Scientist: The target is a bacterial bifunctional hydroxymethylpyrimidine kinase/phosphomethylpyrimidine kinase, possibly just one domain: MKKALTIAGSDTSGGAGIQADLKTMEELGVYGMTALTVIVAQDPHNAWNHEVFPIDTTLIEKQIDTVLAGIGVDAVQTGMLPTPEIIE

The starting design is an 87-residue minibinder: SAARVYEFFFRSKEGRFLLFEGPDPDQEREARRLARRLFGDDVELLGEFEFDEDDFDEEADMRRFLNFLPNPDEDDDENVEFIFKRN

The two are predicted to dock like this:
């Protein structure tokens, strides 16, 4: 079974981010795993404007380490990363 | 600001893959650093791709990436250029 990691944001609505990536992986029979970089929420009380809550770099690295050092993967896809420092 | 999507596609010596997506055509160095951190120093750039953001279908792009991955029980891991060619 192919295993893949998506490094992306969490879209609370389920329509994008790691949520959409996991649905695509499941449809194709790929074992999907995630590392969250941000949490995106839409505010129903403010014209549904989205808000972005970045996840601390240390926590992002811990998620990646769990997958790569523990479980292992065949492929990684990353969406647009907010800063180069995360790549360390 | 340009509404473009740039992708950099790497393979490790052990046959693992990274698809790095970003807004900047000059991010190959950053993408290579990530590939090396994830998989070790021996990584190869297989391709770089550019899309108009308005025409970029993120779900279809993910499907193409995942369908490229070799099945561990199959021999056929042929043609990266065909799958990821620009128009």
């Amino acid at each position: 079974m192919k295993k893949a990691l998506t490094i992306a944001g969490s879209d609370t609505s389920g329509g994008a981010g790691i949520q959409a990536d996991l649905k695509t992986m499941e449809e194709l029979g790929v074992y999907g795993m995630t590392a969250l970089t941000v949490i995106v929420a839409q505010d129903p009380h403010n014209a549904w404007n989205h808000e972005v809550f970045p996840i601390d770099t240390t926590l992002i690295e811990k998620q990646i380490d769990t997958v790569l050092a523990g479980i292992g993967v065949d492929a990684v896809q990353t969406g647009m990363l907010p800063t180069p420092e995360i790549i360390e | 600001s340009a509404a473009r999507v740039y992708e950099f596609f790497f393979r490790s010596k052990e046959g693992r893959f990274l698809l790095f997506e970003g807004p900047d055509p000059d991010q190959e160095r950053e993408a290579r650093r990530l590939a090396r951190r994830l998989f070790g120093d021996d990584v190869e750039l297989l391709g770089e791709f550019e899309f108009d953001e308005d025409d970029f279908d993120e779900e279809a792009d993910m499907r193409r990436f995942l369908n490229f991955l070799p099945n561990p029980d199959e021999d056929d891991d042929e043609n990266v250029e065909f799958i990821f060619k620009r128009n």

How does it sit?

Colleague: All structures and binding outcomes here are computed predictions, not measurements. The binder's second strand pairs with the target backbone at D74, V76 and T78. Its first helix lies against target L68, V76 and I87, while its second covers target T24, M25 and L28.

Scientist: That is our baseline. What does L19M+E30R+D61A do to the binder?

Colleague: L19 pairs with target V76 and T78 and touches Q77, E30 meets target P84 and I87, and D61 has no lasting contact. Predicted binding is essentially unchanged. M19 keeps the same contacts, R30 grazes target T83 and P84, and A61 stays clear. Preserved strand pairing probably explains the tolerance. The baseline stays.

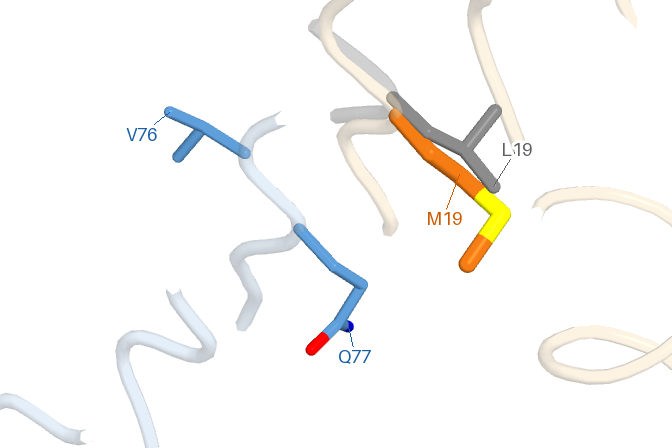
L19M beside target V76 and Q77, with the old side chain gray, the new one orange and target residues blue. These views use one predicted model apiece and draw its polar contacts as dashes; a bond that most other predictions lack is treated as absent in the text.

Scientist: And L18Q, where leucine rests on target V76?

Colleague: It is predicted to destabilize the complex severely, and no reliable pose emerges. Polar glutamine probably suits this hydrophobic contact poorly.

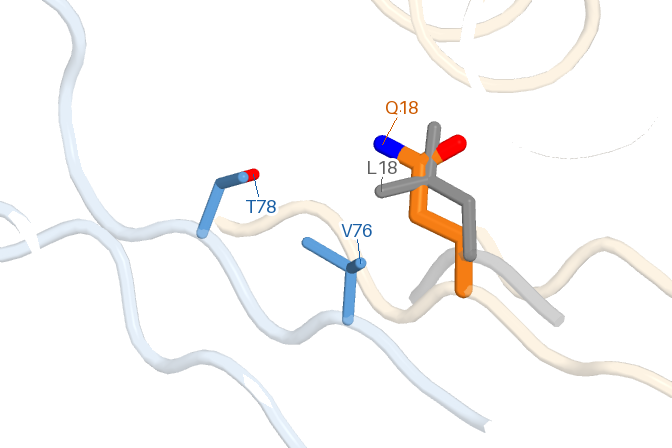
L18Q with target V76 and T78.

Scientist: What about L18W+L19Q+L34Q? That changes both strand leucines and the one touching target I87.

Colleague: A large predicted loss. W18 reaches target V76 and T78, Q19 keeps the pairing, and Q34 moves to target L81, while binder L38 leaves target V76. Added bulk or polarity may disturb the packing, but no substitution is isolated.

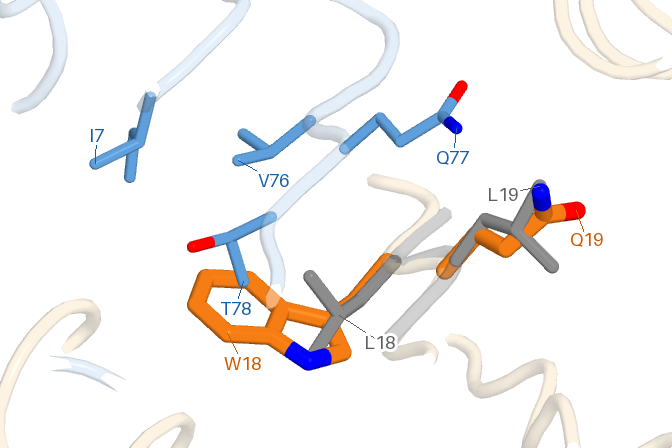
L19Q and L18W with target I7, V76, Q77 and T78.

Scientist: Binder R63 forms a salt bridge with target E27 and touches L28. How does R63M fare?

Colleague: It is predicted to impair binding. Methionine still touches target L28, so losing the charge pair without compensation is the likely cost.

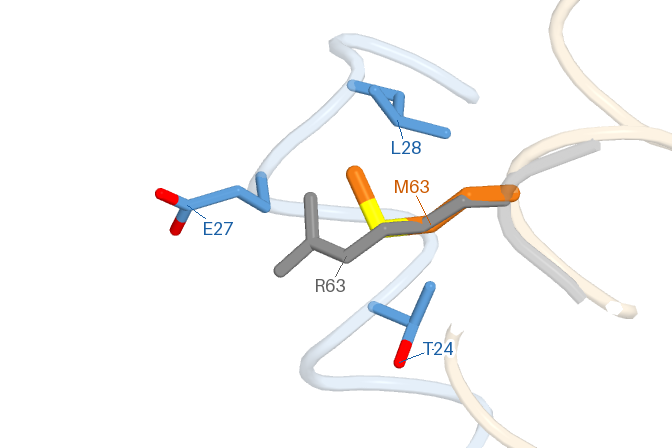
R63M with target T24, E27 and L28.

Scientist: And M62R? That methionine nestles among target D21, T24, M25 and Q77.

Colleague: A predicted loss. Arginine retains only target Q77, and binder L66 loses target V30. A charged group probably fits this niche less well than a flexible hydrophobic one.

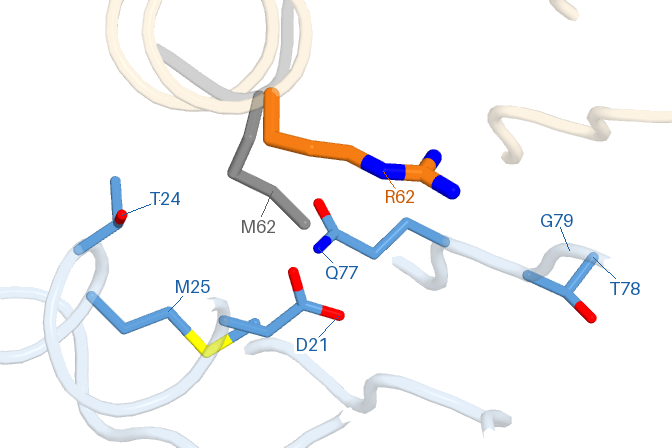
M62R with target D21, T24, M25 and Q77 through G79.

Scientist: What of N71E, at a loop position that skims target K2?

Colleague: Predicted binding holds level, so it is not adopted. Glutamate also only skims the lysine, perhaps too loosely for charge to matter. Binder R37 gains a salt bridge to target E61 without evident benefit.

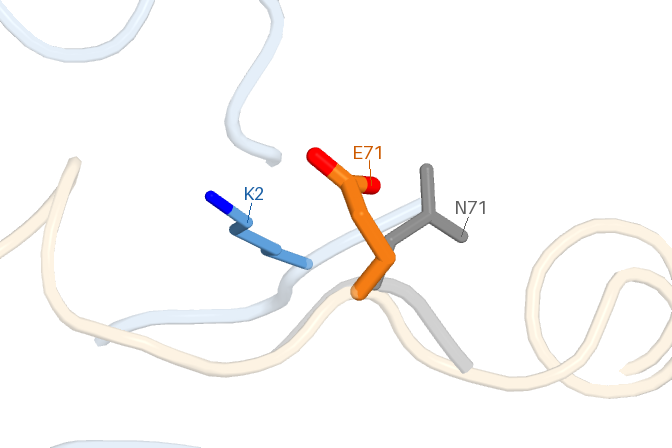
N71E with target K2.

Scientist: Back at the arginine beside target E27 and L28, what does R63G do?

Colleague: It is predicted to impair binding greatly. The salt bridge disappears, target L28 is hardly touched, and binder M62 and F65 lose target Q77. Glycine may also loosen the helix.

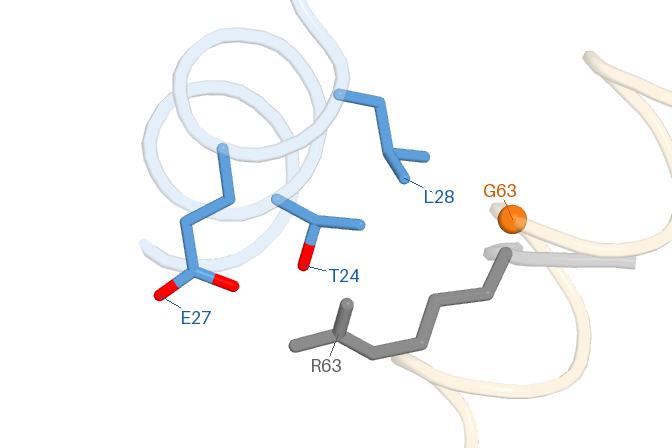
R63G with target T24, E27 and L28.

Scientist: And L18R+R33K+L38Q? Both leucines touch target V76, L38 also meets target L68, and R33 brushes target I87.

Colleague: A large predicted loss, with no dependable placement of the binder. Polar groups around target V76 are a plausible cause, echoing L18Q.

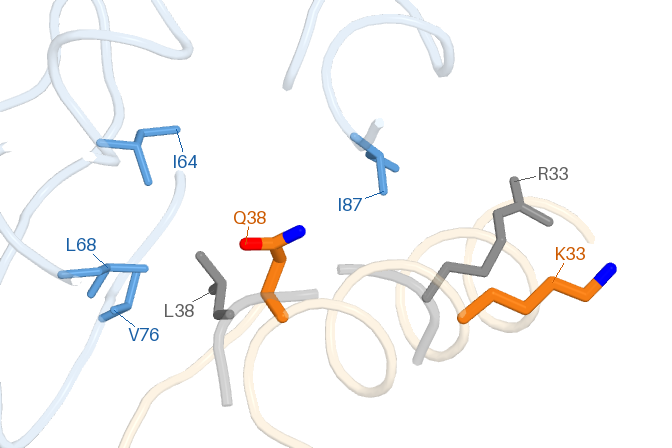
L38Q and R33K laid onto the earlier design's pose, with target I64, L68, V76 and I87.

Scientist: How about E59S+M62N+R63Y? E59 sits near the like-charged target E27, R63 bridges to it, and M62 fills its niche.

Colleague: This step is predicted to destabilize the complex greatly. None of the new residues holds a steady contact, suggesting that the second helix loses its grip.

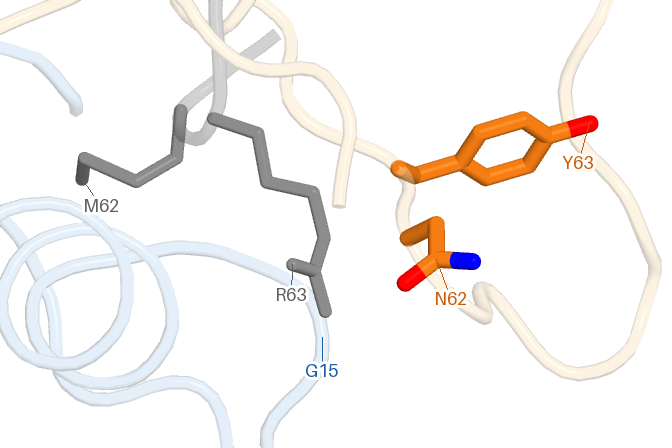
M62N and R63Y with target G15, the old binder laid onto the new pose.

Scientist: What about L19M+F20Y+E30R, revisiting two substitutions and changing the ring against target T78?

Colleague: No appreciable predicted change, so the baseline stands. M19 keeps the pairing, Y20 still meets target T78, and R30 touches target I87. The strand apparently accepts these conservative replacements.

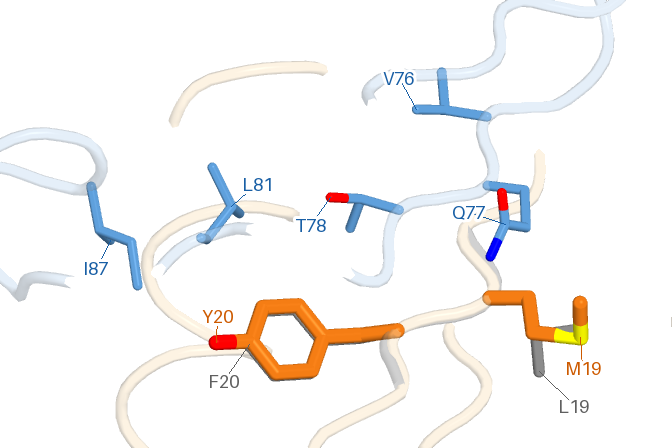
L19M and F20Y with target V76, Q77, T78, L81 and I87.

Scientist: Binder F65 lies across target A75, V76 and Q77. What happens with F65L?

Colleague: It is predicted to impair binding. Leucine keeps target A75 and Q77 but misses V76, probably because it lacks the ring's reach.

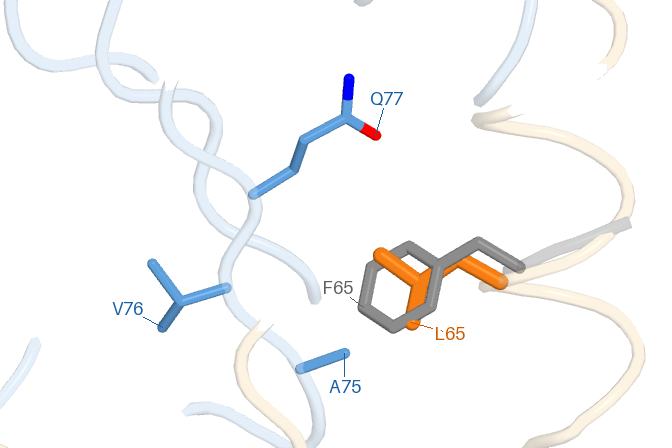
F65L with target A75, V76 and Q77.

Scientist: And F17K+E59W+F65I? F17 pairs with target D74 and V76, E59 neighbors target E27, and F65 covers the target strand.

Colleague: A large predicted loss. The binder shifts: K17 keeps its backbone bonds and W59 reaches target T24 and L28, but I65 disengages and binder R63 loses its salt bridge. Removing the ring at 65 may contribute.

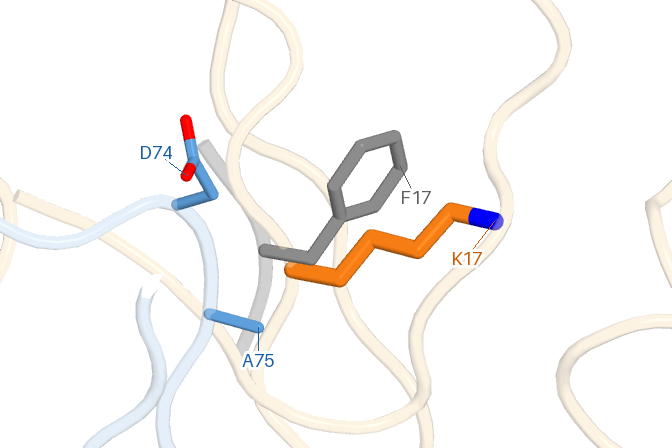
F17K with target D74 and A75.

Scientist: What does R37P do? The arginine leans on target E88 and hydrogen-bonds to its backbone.

Colleague: It is predicted to destabilize the complex. Proline touches target I87 instead, and binder L38 loses target V76. Proline cannot donate that hydrogen bond and probably distorts the helix.

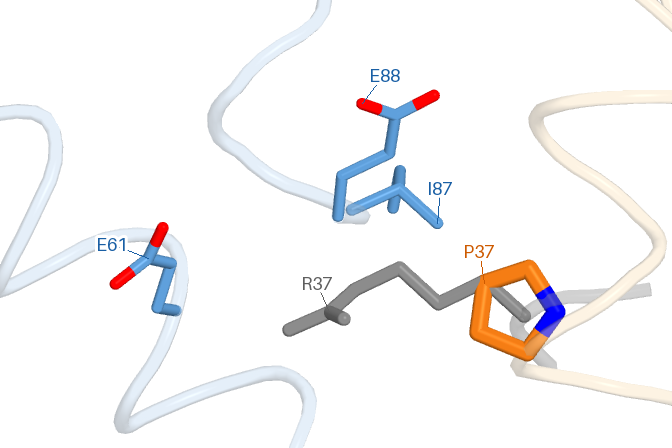
R37P with target E61, I87 and E88.

Scientist: And R16I+E59Q+F65Q, at positions beside target D74, E27 and A75 through Q77, respectively?

Colleague: It is predicted to impair binding severely, leaving no trustworthy pose to interpret. Losing F65 is a reasonable suspect, given F65L, but the effects cannot be separated.

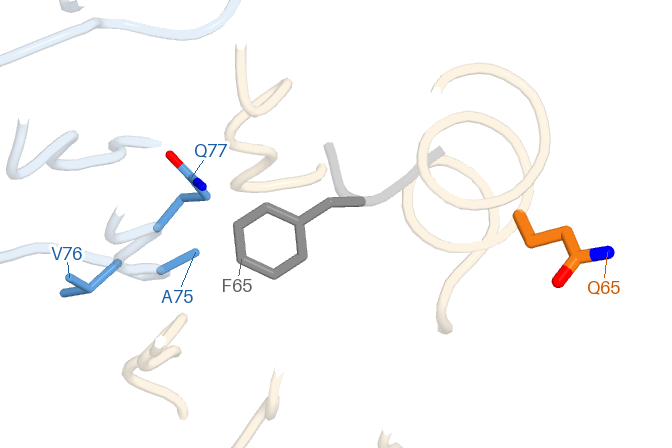
F65Q laid onto the earlier design's pose, with target A75, V76 and Q77.

Scientist: What about E21Y+G22I+P70Q? E21 pairs with target T78, while G22 and P70 graze target M80 and K2, respectively.

Colleague: A predicted loss. Y21 adds a backbone bond to target M80, I22 makes no lasting contact, and Q70 bonds to the backbone of target L28 and touches V30. These mostly richer contacts do not explain the result.

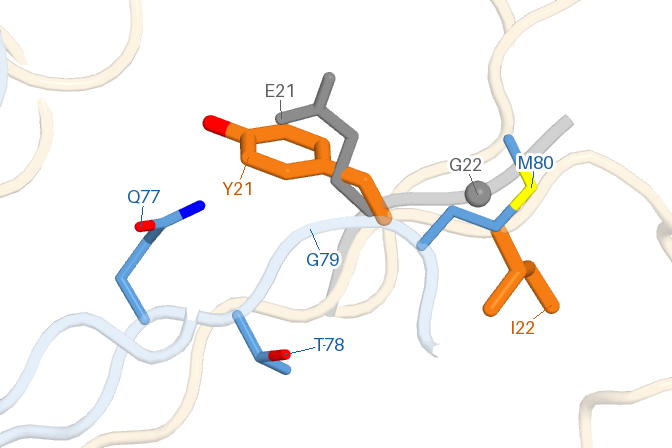
E21Y and G22I with target Q77 through M80.

Scientist: And R63Y alone, replacing the partner of target E27 and L28?

Colleague: It is predicted to destabilize the complex. Tyrosine lies against target T24 and L28, which apparently does not repay the lost salt bridge.

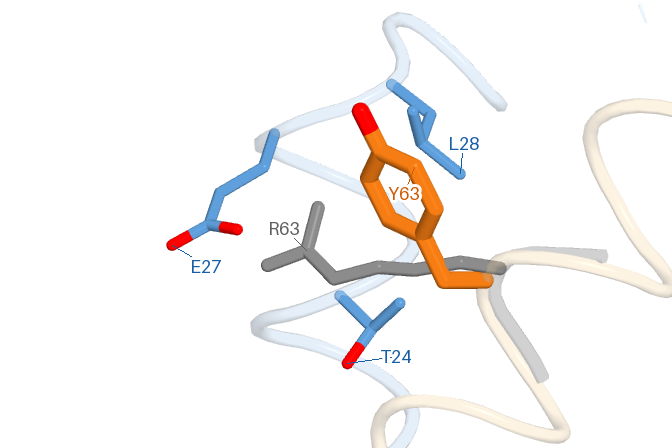
R63Y with target T24, E27 and L28.

Scientist: What does L34F do, where the first helix touches target I87?

Colleague: It is predicted to improve binding and becomes the baseline. Phenylalanine keeps target I87 and adds I7, T78 and L81. The larger ring likely fills a hydrophobic hollow that leucine leaves partly empty.

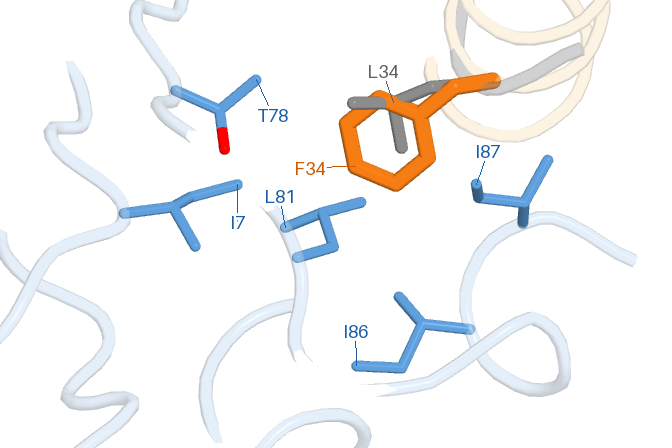
L34F with target I7, T78, L81, I86 and I87.

Scientist: On that baseline, what about F20Y+R63A+P70L? F20 touches target T78, R63 bridges to target E27, and the P70 backbone hydrogen-bonds to target K2.

Colleague: A predicted gain, and all three are kept. Y20 adds target L81, L70 rests against target K2 and V30, and A63 only brushes target T24 and L28. Binder E59 moves away from target E27 and meets A20. New packing and relief of that repulsion may offset the missing salt bridge, with alanine preserving the helix, but no single substitution can be credited.

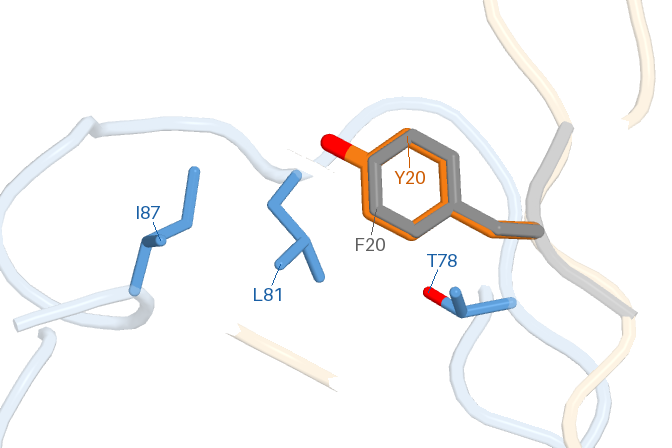
F20Y with target T78, L81 and I87.

Scientist: Which design comes out best overall?

Colleague: The one carrying F20Y+L34F+R63A+P70L, which has a confidently modelled interface and is predicted to bind better than the start: SAARVYEFFFRSKEGRFLLYEGPDPDQEREARRFARRLFGDDVELLGEFEFDEDDFDEEADMARFLNFLLNPDEDDDENVEFIFKRN

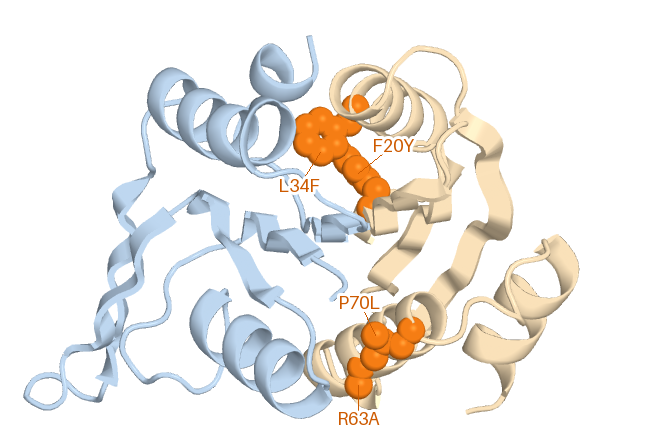
The final complex, with the target pale blue, the binder pale orange and side chains that differ from the start as orange spheres.

Scientist: So what does this target want from a binder?

Colleague: The predictions favor backbone pairing from binder positions 17, 19 and 21 to target D74, V76 and T78, flanked by hydrophobic packing. On one side, that means leucines at binder 18 and 38, an aromatic ring at 20, and phenylalanine at 34, the only substitution with a predicted gain by itself. On the other, it means methionine at 62 and phenylalanine at 65, with leucines at 66 and possibly 70 covering target V30.

They also favor arginine over proline at binder 37. Arginine at 63 does better than each lone replacement tried, although alanine works there in combination. They argue against polar or charged side chains at the hydrophobic anchors, a smaller residue at 65, and glycine or proline introduced within the contacting helices.